Reading nanobody mutations against a Streptomyces DUF4333 protein

The surface this nanobody covers is largely helical, with loops at its edges, and it mixes small and hydrophobic side chains with charged ones. It belongs to a DUF4333 domain-containing protein from Streptomyces sp. TRM68367. All structures and outcomes here are computed predictions, and real binding may differ.

Target sequence: MAAVAGVITYVLAGKDLQHTTLDRLGLKVKVDGHPAVDRTILEARIEGWYNPLPWIGRKIHDVSCPAHLKAVVGTEEMCTARTDDGRVSIPVRVVRIEGDPTKVKVFWKFER

Starting nanobody (VHH): EVQLQASGGGFVQPGGSLRLSCAASGYIFDFAYVGWFRQAPGKEREFVSAISGGGEVITYYADSVKGRFTISRDNSKNTVYLQMNSLRAEDTATYYCAPAFRKNGKLVPVSYFYWGQGTQVTVSS

Predicted structure:
């Protein structure tokens, strides 16, 4: 059981790296002419994966991202959220992009 | 991206019951919540119920449905359910499910852009 718990912790801690596939409808979201990950996707994913286990991250709500995340490697933005102790800043960055023009897979990361 | 599809609607008499299902092609619980929303003709979309995607099971209900509707999830089937009992004419609407998150004390869905078609519930004599 300890080895399984260690693997689960490793896998879930790694969910700070997210991927979103932009196709059909998602390709219509644009920033400066580039495809972008819709900010509400960022907000919902961050709230969902910031605290997957009690010892990974902390409980947050009211995640607010100021803009859609432009699908260009190195794009950054600062999201915010609330905790029991006040507000926290959550940096978000595009780390890799894969796929073709009809199906763009955006790898993006948030910091805990 | 994950698209959530609502199903299970139909015609029912007042006092009747229906169970709605929400399923997706990808893992439905990658978001903080999955929420049910409804829209009647000529009205704005309104929140109905939500359930947390992972971790502790946390549920929310609009006041208008508390005690009559029950939300649940089955992780092994990648599905969220809405059991609707004691249905009334005012429950008539198209029902949608969508990923959601908590903002300003309310359950806010992801952009409408990502919603599926929904399922019609009609409660009539």
């Amino acid at each position: 059981m300890a080895a399984v718990a260690g693997v689960i912790t490793y896998v879930l801690a790694g969910k700070d790296l997210q991927h979103t596939t932009l196709d059909r409808l998602g390709l219509k979201v644009k920033v400066d002419g580039h495809p972008a990950v819709d900010r509400t996707i960022l907000e919902a994913r961050i709230e969902g994966w910031y605290n997957p286990l009690p010892w990974i991250g902390r409980k947050i709500h009211d995640v607010s991202c100021p803009a859609h995340l432009k699908a260009v490697v190195g794009t950054e933005e600062m999201c915010t959220a609330r905790t029991d102790d006040g507000r926290v800043s959550i940096p978000v960055r595009v780390v890799r992009i894969e796929g073709d023009p009809t199906k763009v897979k955006v790898f993006w990361k948030f910091e805990r | 991206e994950v698209q959530l599809q609502a199903s299970g609607g139909g015609f029912v008499q007042p006092g009747g019951s229906l169970r709605l299902s929400c399923a997706a092609s990808g893992y439905i619980f990658d978001f903080a919540y999955v929420g049910w929303f409804r829209q009647a003709p000529g009205k704005e979309r309104e929140f109905v119920s939500a359930i947390s995607g992972g971790g502790e099971v946390i549920t929310y209900y609009a006041d208008s449905v508390k005690g009559r509707f029950t939300i649940s999830r089955d992780n092994s089937k990648n599905t969220v359910y809405l059991q609707m009992n004691s249905l009334r004419a005012e429950d008539t609407a198209t029902y949608y499910c969508a990923p959601a998150f908590r903002k300003n004390g309310k359950l806010v869905p992801v952009s409408y852009f990502y919603w599926g078609q929904g399922t019609q519930v009609t409660v009539s004599s």

Residues are numbered sequentially along each chain, without an antibody numbering scheme. At the start, the binder's CDR1 loop lies against the target from Ala44 to Trp49, while CDR3 covers the target helix around Thr40 and reaches the loop at Asp62. Every mutation is in the binder, and each mutant is compared with the parent sequence, meaning the best design so far.

Problem: Is there any binding penalty from F101V in CDR3?

Solution: Yes, a large one is predicted. Binder Phe101 rests against target Thr40, Glu43 and Ala44, whereas the valine mutant cannot be placed reliably on the target. Valine branches right beside the backbone, which may be awkward so close to a helix.

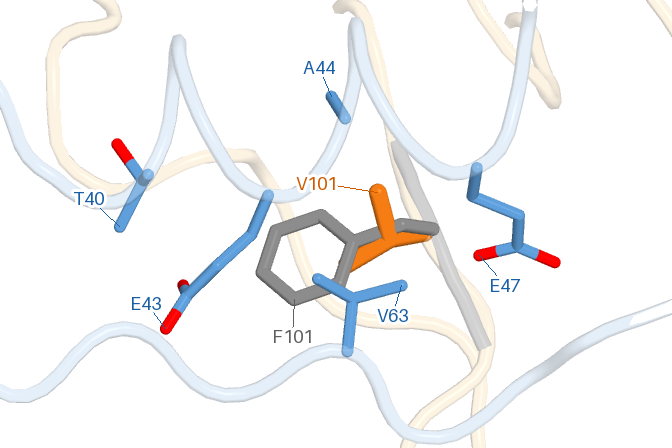
F101V laid onto the parent pose near target Thr40, Glu43 and Ala44, with the old side chain gray, the new one orange and target residues blue. Dashes in these pictures mark polar contacts in a single prediction; the description keeps to bonds found in a majority of the models.

Problem: Is binding preserved in the CDR3 mutant K103R?

Solution: Yes, predicted binding is essentially preserved. Arginine keeps the lysine's salt bridge to target Glu43, adds a hydrogen bond to the backbone of Val63 and touches Ser64. Either positive side chain seems to serve, and Lys103 stays in the binder.

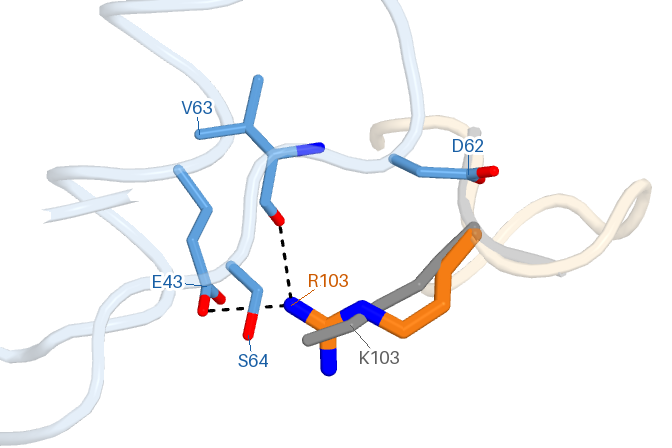
K103R beside target Glu43, Val63 and Ser64.

Problem: Does D30I+F113D gain or lose affinity compared with the parent sequence?

Solution: It loses a great deal of predicted affinity. In the parent, Asp30 of CDR1 contacts target Arg45 and Trp49, and Phe113 of CDR3 lies on target Lys28 and Val29. The mutant has no dependable binding mode, so neither mutation can be singled out.

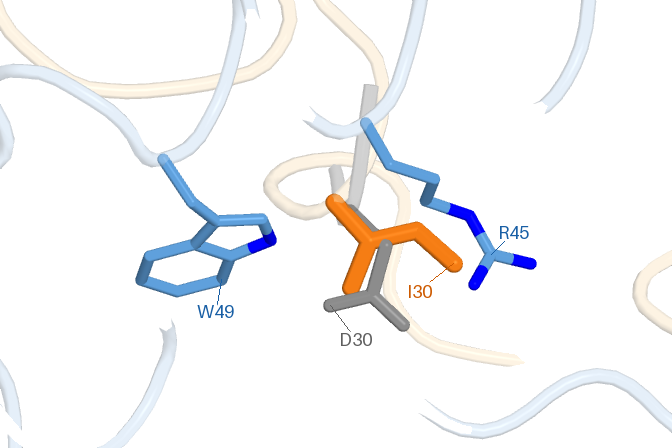
D30I beside target Arg45 and Trp49.

Problem: Is binding impaired by F113E?

Solution: Yes, it is predicted to be impaired. The ring's packing against target Lys28 and Val29 gives way to a glutamate that only grazes Leu25, Gly26, Val29 and Ile41. Binder Ala32 also loses its backbone hydrogen bond to target Ala44. A charge probably suits this mostly hydrophobic patch poorly.

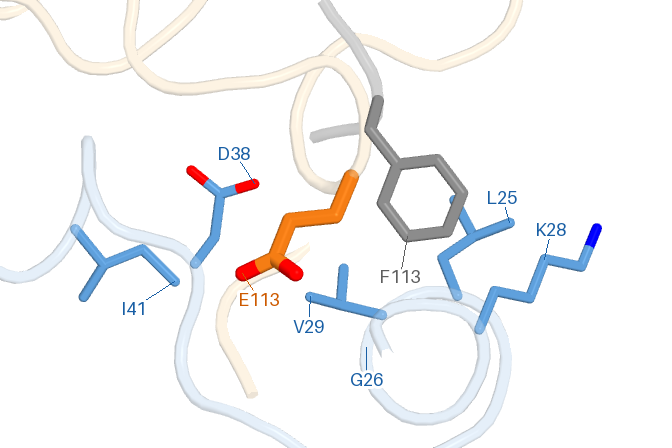
F113E with target Leu25, Lys28, Val29 and Ile41.

Problem: Should F31Y+F113I go into the affinity-maturation round?

Solution: Yes, it seems to boost modelled binding. In CDR1, Tyr31 keeps the phenylalanine's contacts with target Ala44 and Arg45, reaches Ile41 and hydrogen-bonds to Arg45. Binder Ile113 gives up the old ring's packing and just brushes target Leu25 and Ile41, but neighboring binder Tyr112 now settles against target Leu25 and Asp38. Binder Glu1 gains a hydrogen bond to the backbone of target Thr21, while binder Asp30 stops packing against target Arg45. Either mutation could be responsible for the gain, and both enter the new parent sequence.

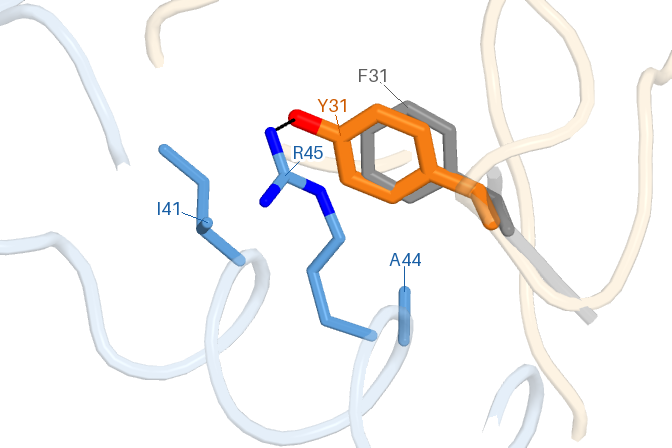
F31Y beside target Ile41, Ala44 and Arg45.

Problem: Does F101Y+R102E in CDR3 carry a binding penalty?

Solution: Yes, the computed penalty is large. Binder Tyr101 retains the ring's packing and adds a hydrogen bond to target Glu43. Binder Glu102 keeps a backbone hydrogen bond to target Glu47, but replaces arginine's salt bridge to that residue with a like charge. The pose shifts, and binder Glu1, Tyr31 and Tyr112 each lose a contact. Repulsion is a plausible cause, although the tyrosine may contribute.

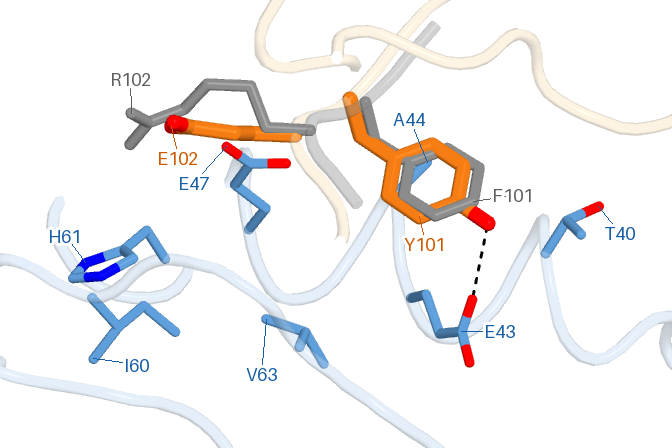
F101Y+R102E with target Thr40, Glu43, Ala44 and Glu47.

Problem: Is binding preserved in the CDR1 mutant D30G+Y33R?

Solution: No, predicted binding is reduced. Binder Gly30 trades the aspartate's hydrogen bonds with target Trp49 for a backbone bond to Arg45. Where binder Tyr33 hardly reaches target Glu47, arginine forms salt bridges with Glu43 and Glu47 and hydrogen bonds with the backbones of Thr40 and Val63. These contacts belong to a different pose, so they do not simply add to the parent's interface.

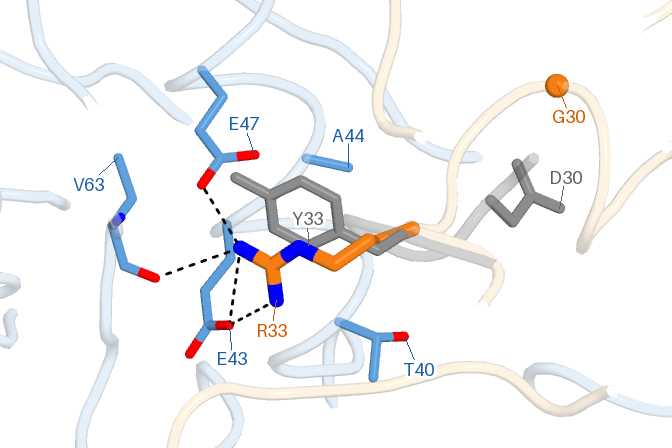
D30G+Y33R near target Thr40, Glu43 and Glu47, with the old binder laid onto the new pose.

Problem: Does Y31T+I113L gain or lose affinity relative to the parent sequence?

Solution: It is expected to lose affinity heavily. Binder Thr31 touches only target Ala44, giving up the tyrosine's contacts with Ile41 and Arg45. Binder Leu113, like isoleucine, makes only glancing contact. Binder Glu1 also loses its bonds to target Thr21 and Arg45. The missing ring is the likelier cause, but this pair does not isolate it.

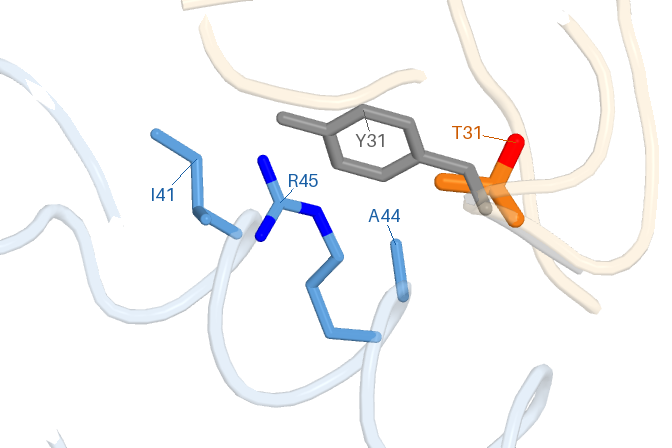
Y31T beside target Ile41, Ala44 and Arg45.

Problem: Is binding impaired by A100E+N104R in CDR3?

Solution: Yes, severely, according to the prediction. In the parent, Ala100 skims target Ala44, and the backbone of binder Asn104 hydrogen-bonds to target Asp62. With two longer, charged side chains, no trustworthy complex emerges, leaving no contacts to explain the loss.

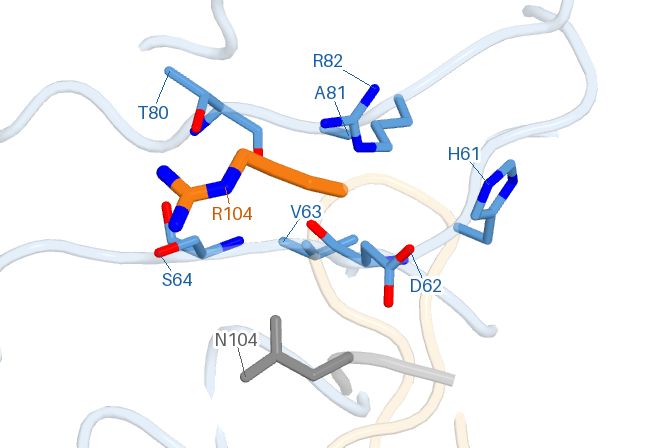
N104R laid onto the parent pose near target His61, Asp62 and Val63.

Problem: Should the CDR1 pair A32G+Y33V be taken into affinity maturation?

Solution: No, it seems to undermine predicted binding badly. Binder Ala32 sits against target Glu47, which binder Tyr33 touches lightly, and the mutant's placement is uncertain. Glycine's flexibility or the loss of the ring might unsettle the loop.

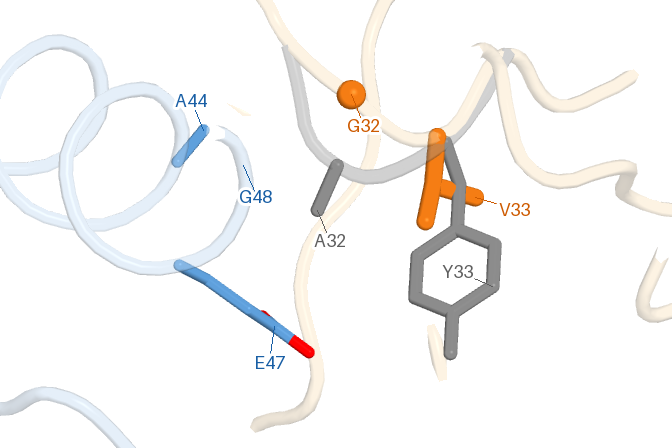
A32G+Y33V laid onto the parent pose near target Ala44, Glu47 and Gly48.

Problem: Is there a binding penalty from G105I in CDR3?

Solution: Yes, a steep one is predicted. Binder Gly105 has only faint contact with target Asp62, yet the isoleucine mutant finds no convincing fit. The contacts do not explain this, though the loop may need a backbone shape that glycine adopts more easily.

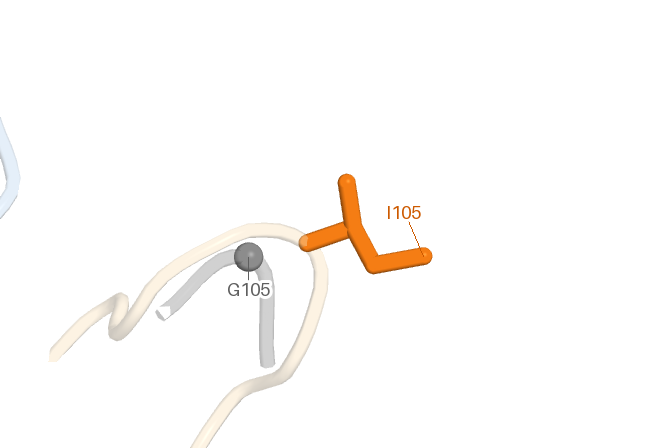
G105I laid onto the parent pose, with no target residue close enough to draw.

Problem: Is binding preserved with F101V now that the parent sequence carries F31Y+F113I?

Solution: No, modelled binding is again sharply reduced. Binder Phe101 still lies on target Thr40, Glu43 and Ala44, and valine again leaves the complex ill-defined. The same result in two backgrounds suggests a problem with valine at this position.

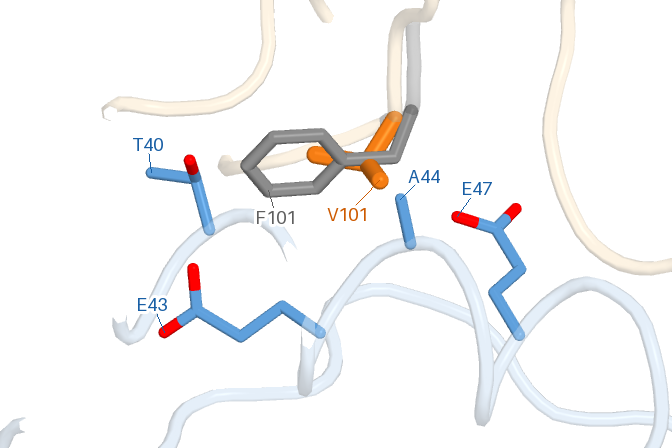
F101V laid onto the parent pose near target Thr40, Glu43, Ala44 and Glu47.

Problem: Does the CDR3 mutant V110L gain or lose affinity against the parent sequence?

Solution: It loses much of its predicted affinity. Leucine contacts target Thr40 and Ile41 just as valine does. However, binder Tyr31 loses its packing against target Ile41, and binder Tyr112 comes away from target Leu25 and Asp38. The longer side chain may act as a wedge, keeping its own contacts at the expense of those nearby.

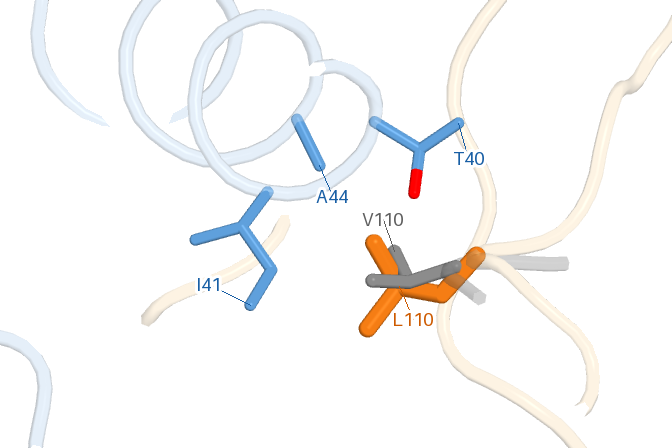
V110L beside target Thr40, Ile41 and Ala44.

Problem: Is binding impaired by F29L+F101W?

Solution: Yes, computed binding is greatly impaired. In CDR1, position 29 only grazes target Trp49 before and after. Binder Trp101 extends the old ring's contacts to target Glu47, while binder Tyr112 loses target Val29. The bigger ring may crowd the helix, or the leucine may support CDR1 less well.

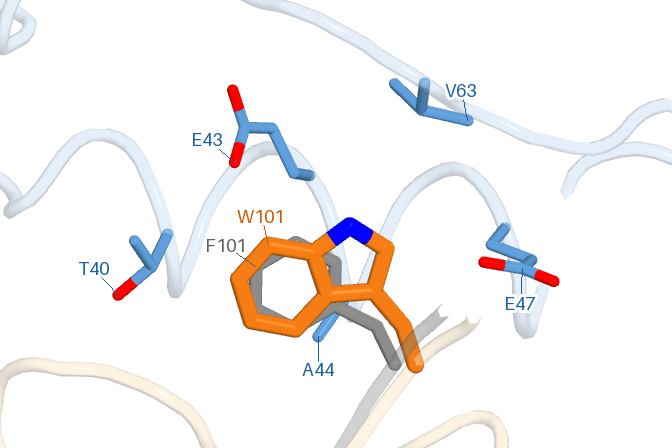
F101W with target Thr40, Glu43, Ala44 and Glu47.

Problem: Should the CDR3 pair F101L+Y112E go into the affinity-maturation round?

Solution: No, it seems to weaken predicted binding. Binder Leu101 keeps target Glu43 and Ala44 but loses Thr40. Binder Glu112 finds no lasting partner where tyrosine covers target Leu25, Val29 and Asp38. New packing by binder Asp30 and Tyr114 apparently fails to compensate. Uncovering the hydrophobic patch may be costly, though the two mutations cannot be separated.

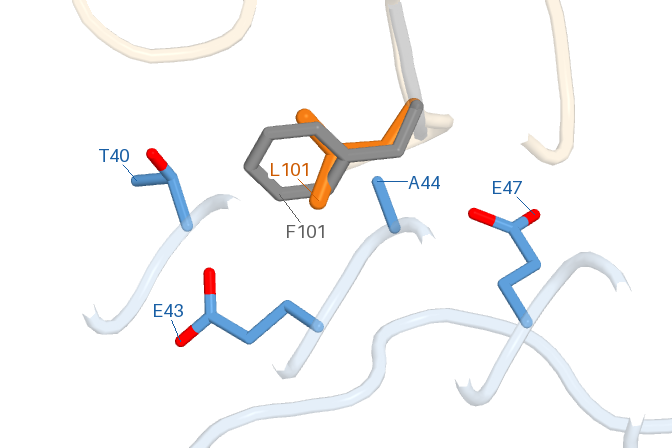
F101L with target Thr40, Glu43 and Ala44.

Problem: Does Y112W bring any binding penalty?

Solution: Yes, a heavy one is expected. Tyrosine fits against target Leu25, Val29 and Asp38, but the tryptophan mutant has no reliable position on the target. Being aromatic is apparently not enough, and ring size or the hydroxyl may matter.

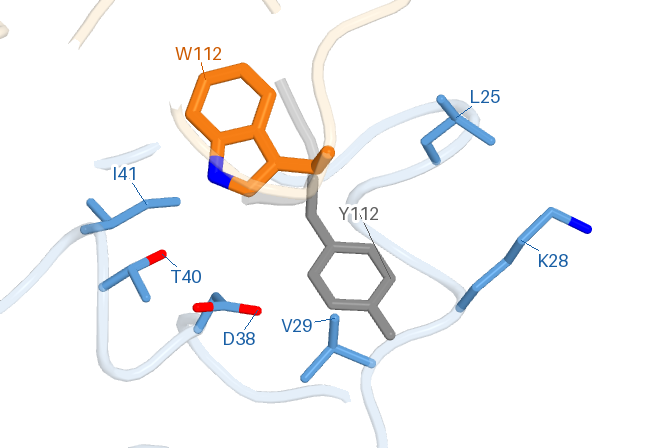
Y112W with target Leu25, Val29 and Asp38.

Problem: Is binding preserved in the F101A mutant?

Solution: It is predicted to be preserved and improved. Of the ring's contacts with target Thr40, Glu43 and Ala44, alanine keeps only the last. In exchange, binder Arg102 gains a backbone-to-backbone hydrogen bond with target Asp62. Binder Lys103 bonds to the backbone of target Val63 and no longer sits near the like charge of target Arg39, and binder Asp30 again meets target Arg45. A small, unbranched side chain may let CDR3 settle more closely, which would also fit valine's poor showing. F101A joins the parent sequence.

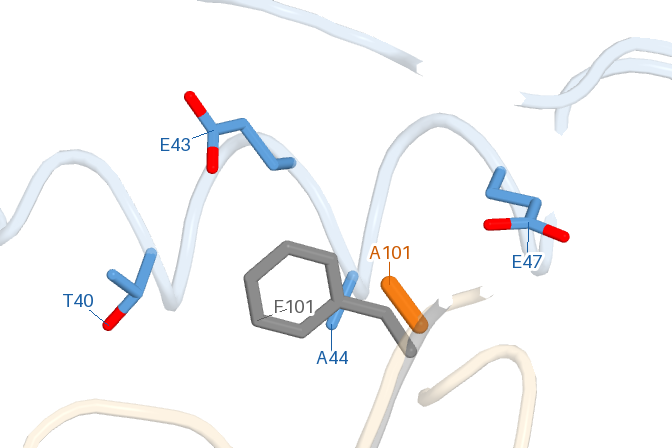
F101A with target Thr40, Glu43, Ala44 and Glu47.

Problem: Does N104D in CDR3 gain or lose affinity compared with the parent sequence?

Solution: Neither, as predicted affinity is about the same. The hydrogen bond to target Asp62 comes from the binder's backbone and survives the mutation. The new negative charge near that aspartate seems to cost little, but with no gain the binder keeps Asn104.

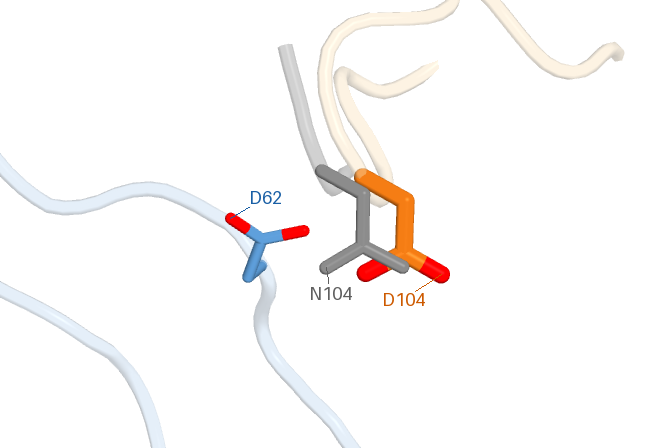
N104D beside target Asp62.

The best design overall carries F31Y+F101A+F113I. It is predicted to bind far better than the starting nanobody, and its interface is modelled with confidence.

Final sequence: EVQLQASGGGFVQPGGSLRLSCAASGYIFDYAYVGWFRQAPGKEREFVSAISGGGEVITYYADSVKGRFTISRDNSKNTVYLQMNSLRAEDTATYYCAPAARKNGKLVPVSYIYWGQGTQVTVSS

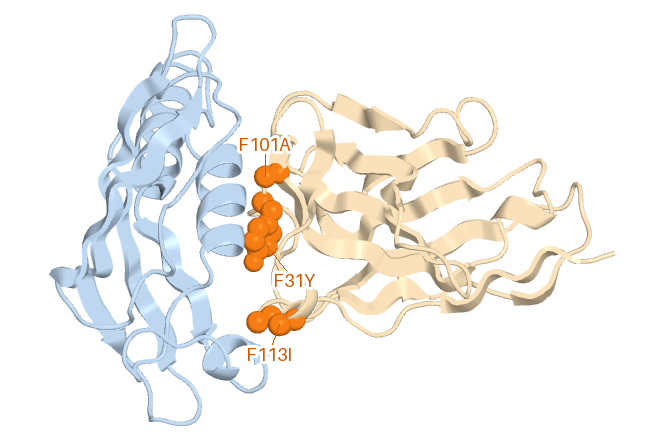
The whole final complex, with the target pale blue, the binder pale orange and the side chains changed by F31Y+F101A+F113I as orange spheres.

The predictions favor a binder that fits closely along the target helix from Thr40 to Trp49. In CDR1, that means a tyrosine at 31 spanning target Ile41, Ala44 and Arg45, flanked by an aspartate at 30 that bonds to target Trp49 and an alanine at 32 against target Ala44 and Glu47. In CDR3, they favor alanine at 101, lysine or arginine at 103 for target Glu43, and a compact valine at 110 on target Thr40 and Ile41. Backbone hydrogen bonds from binder Arg102, Asn104 and Ser111 secure the loop, and position 104 also accepts aspartate. Binder Gly105 and Tyr112 are worth keeping, although neither is a main contact in the final complex.

The predictions disfavor valine at binder position 101, extra bulk at 105, 110 or 112, and glutamate at 113 beside the hydrophobic patch. Larger rings at 101 and acidic residues at 102 or 112 also look unfavorable, though that evidence comes only from paired mutations. On this surface, what a side chain allows its neighbors to do appears to matter as much as the contacts it makes itself.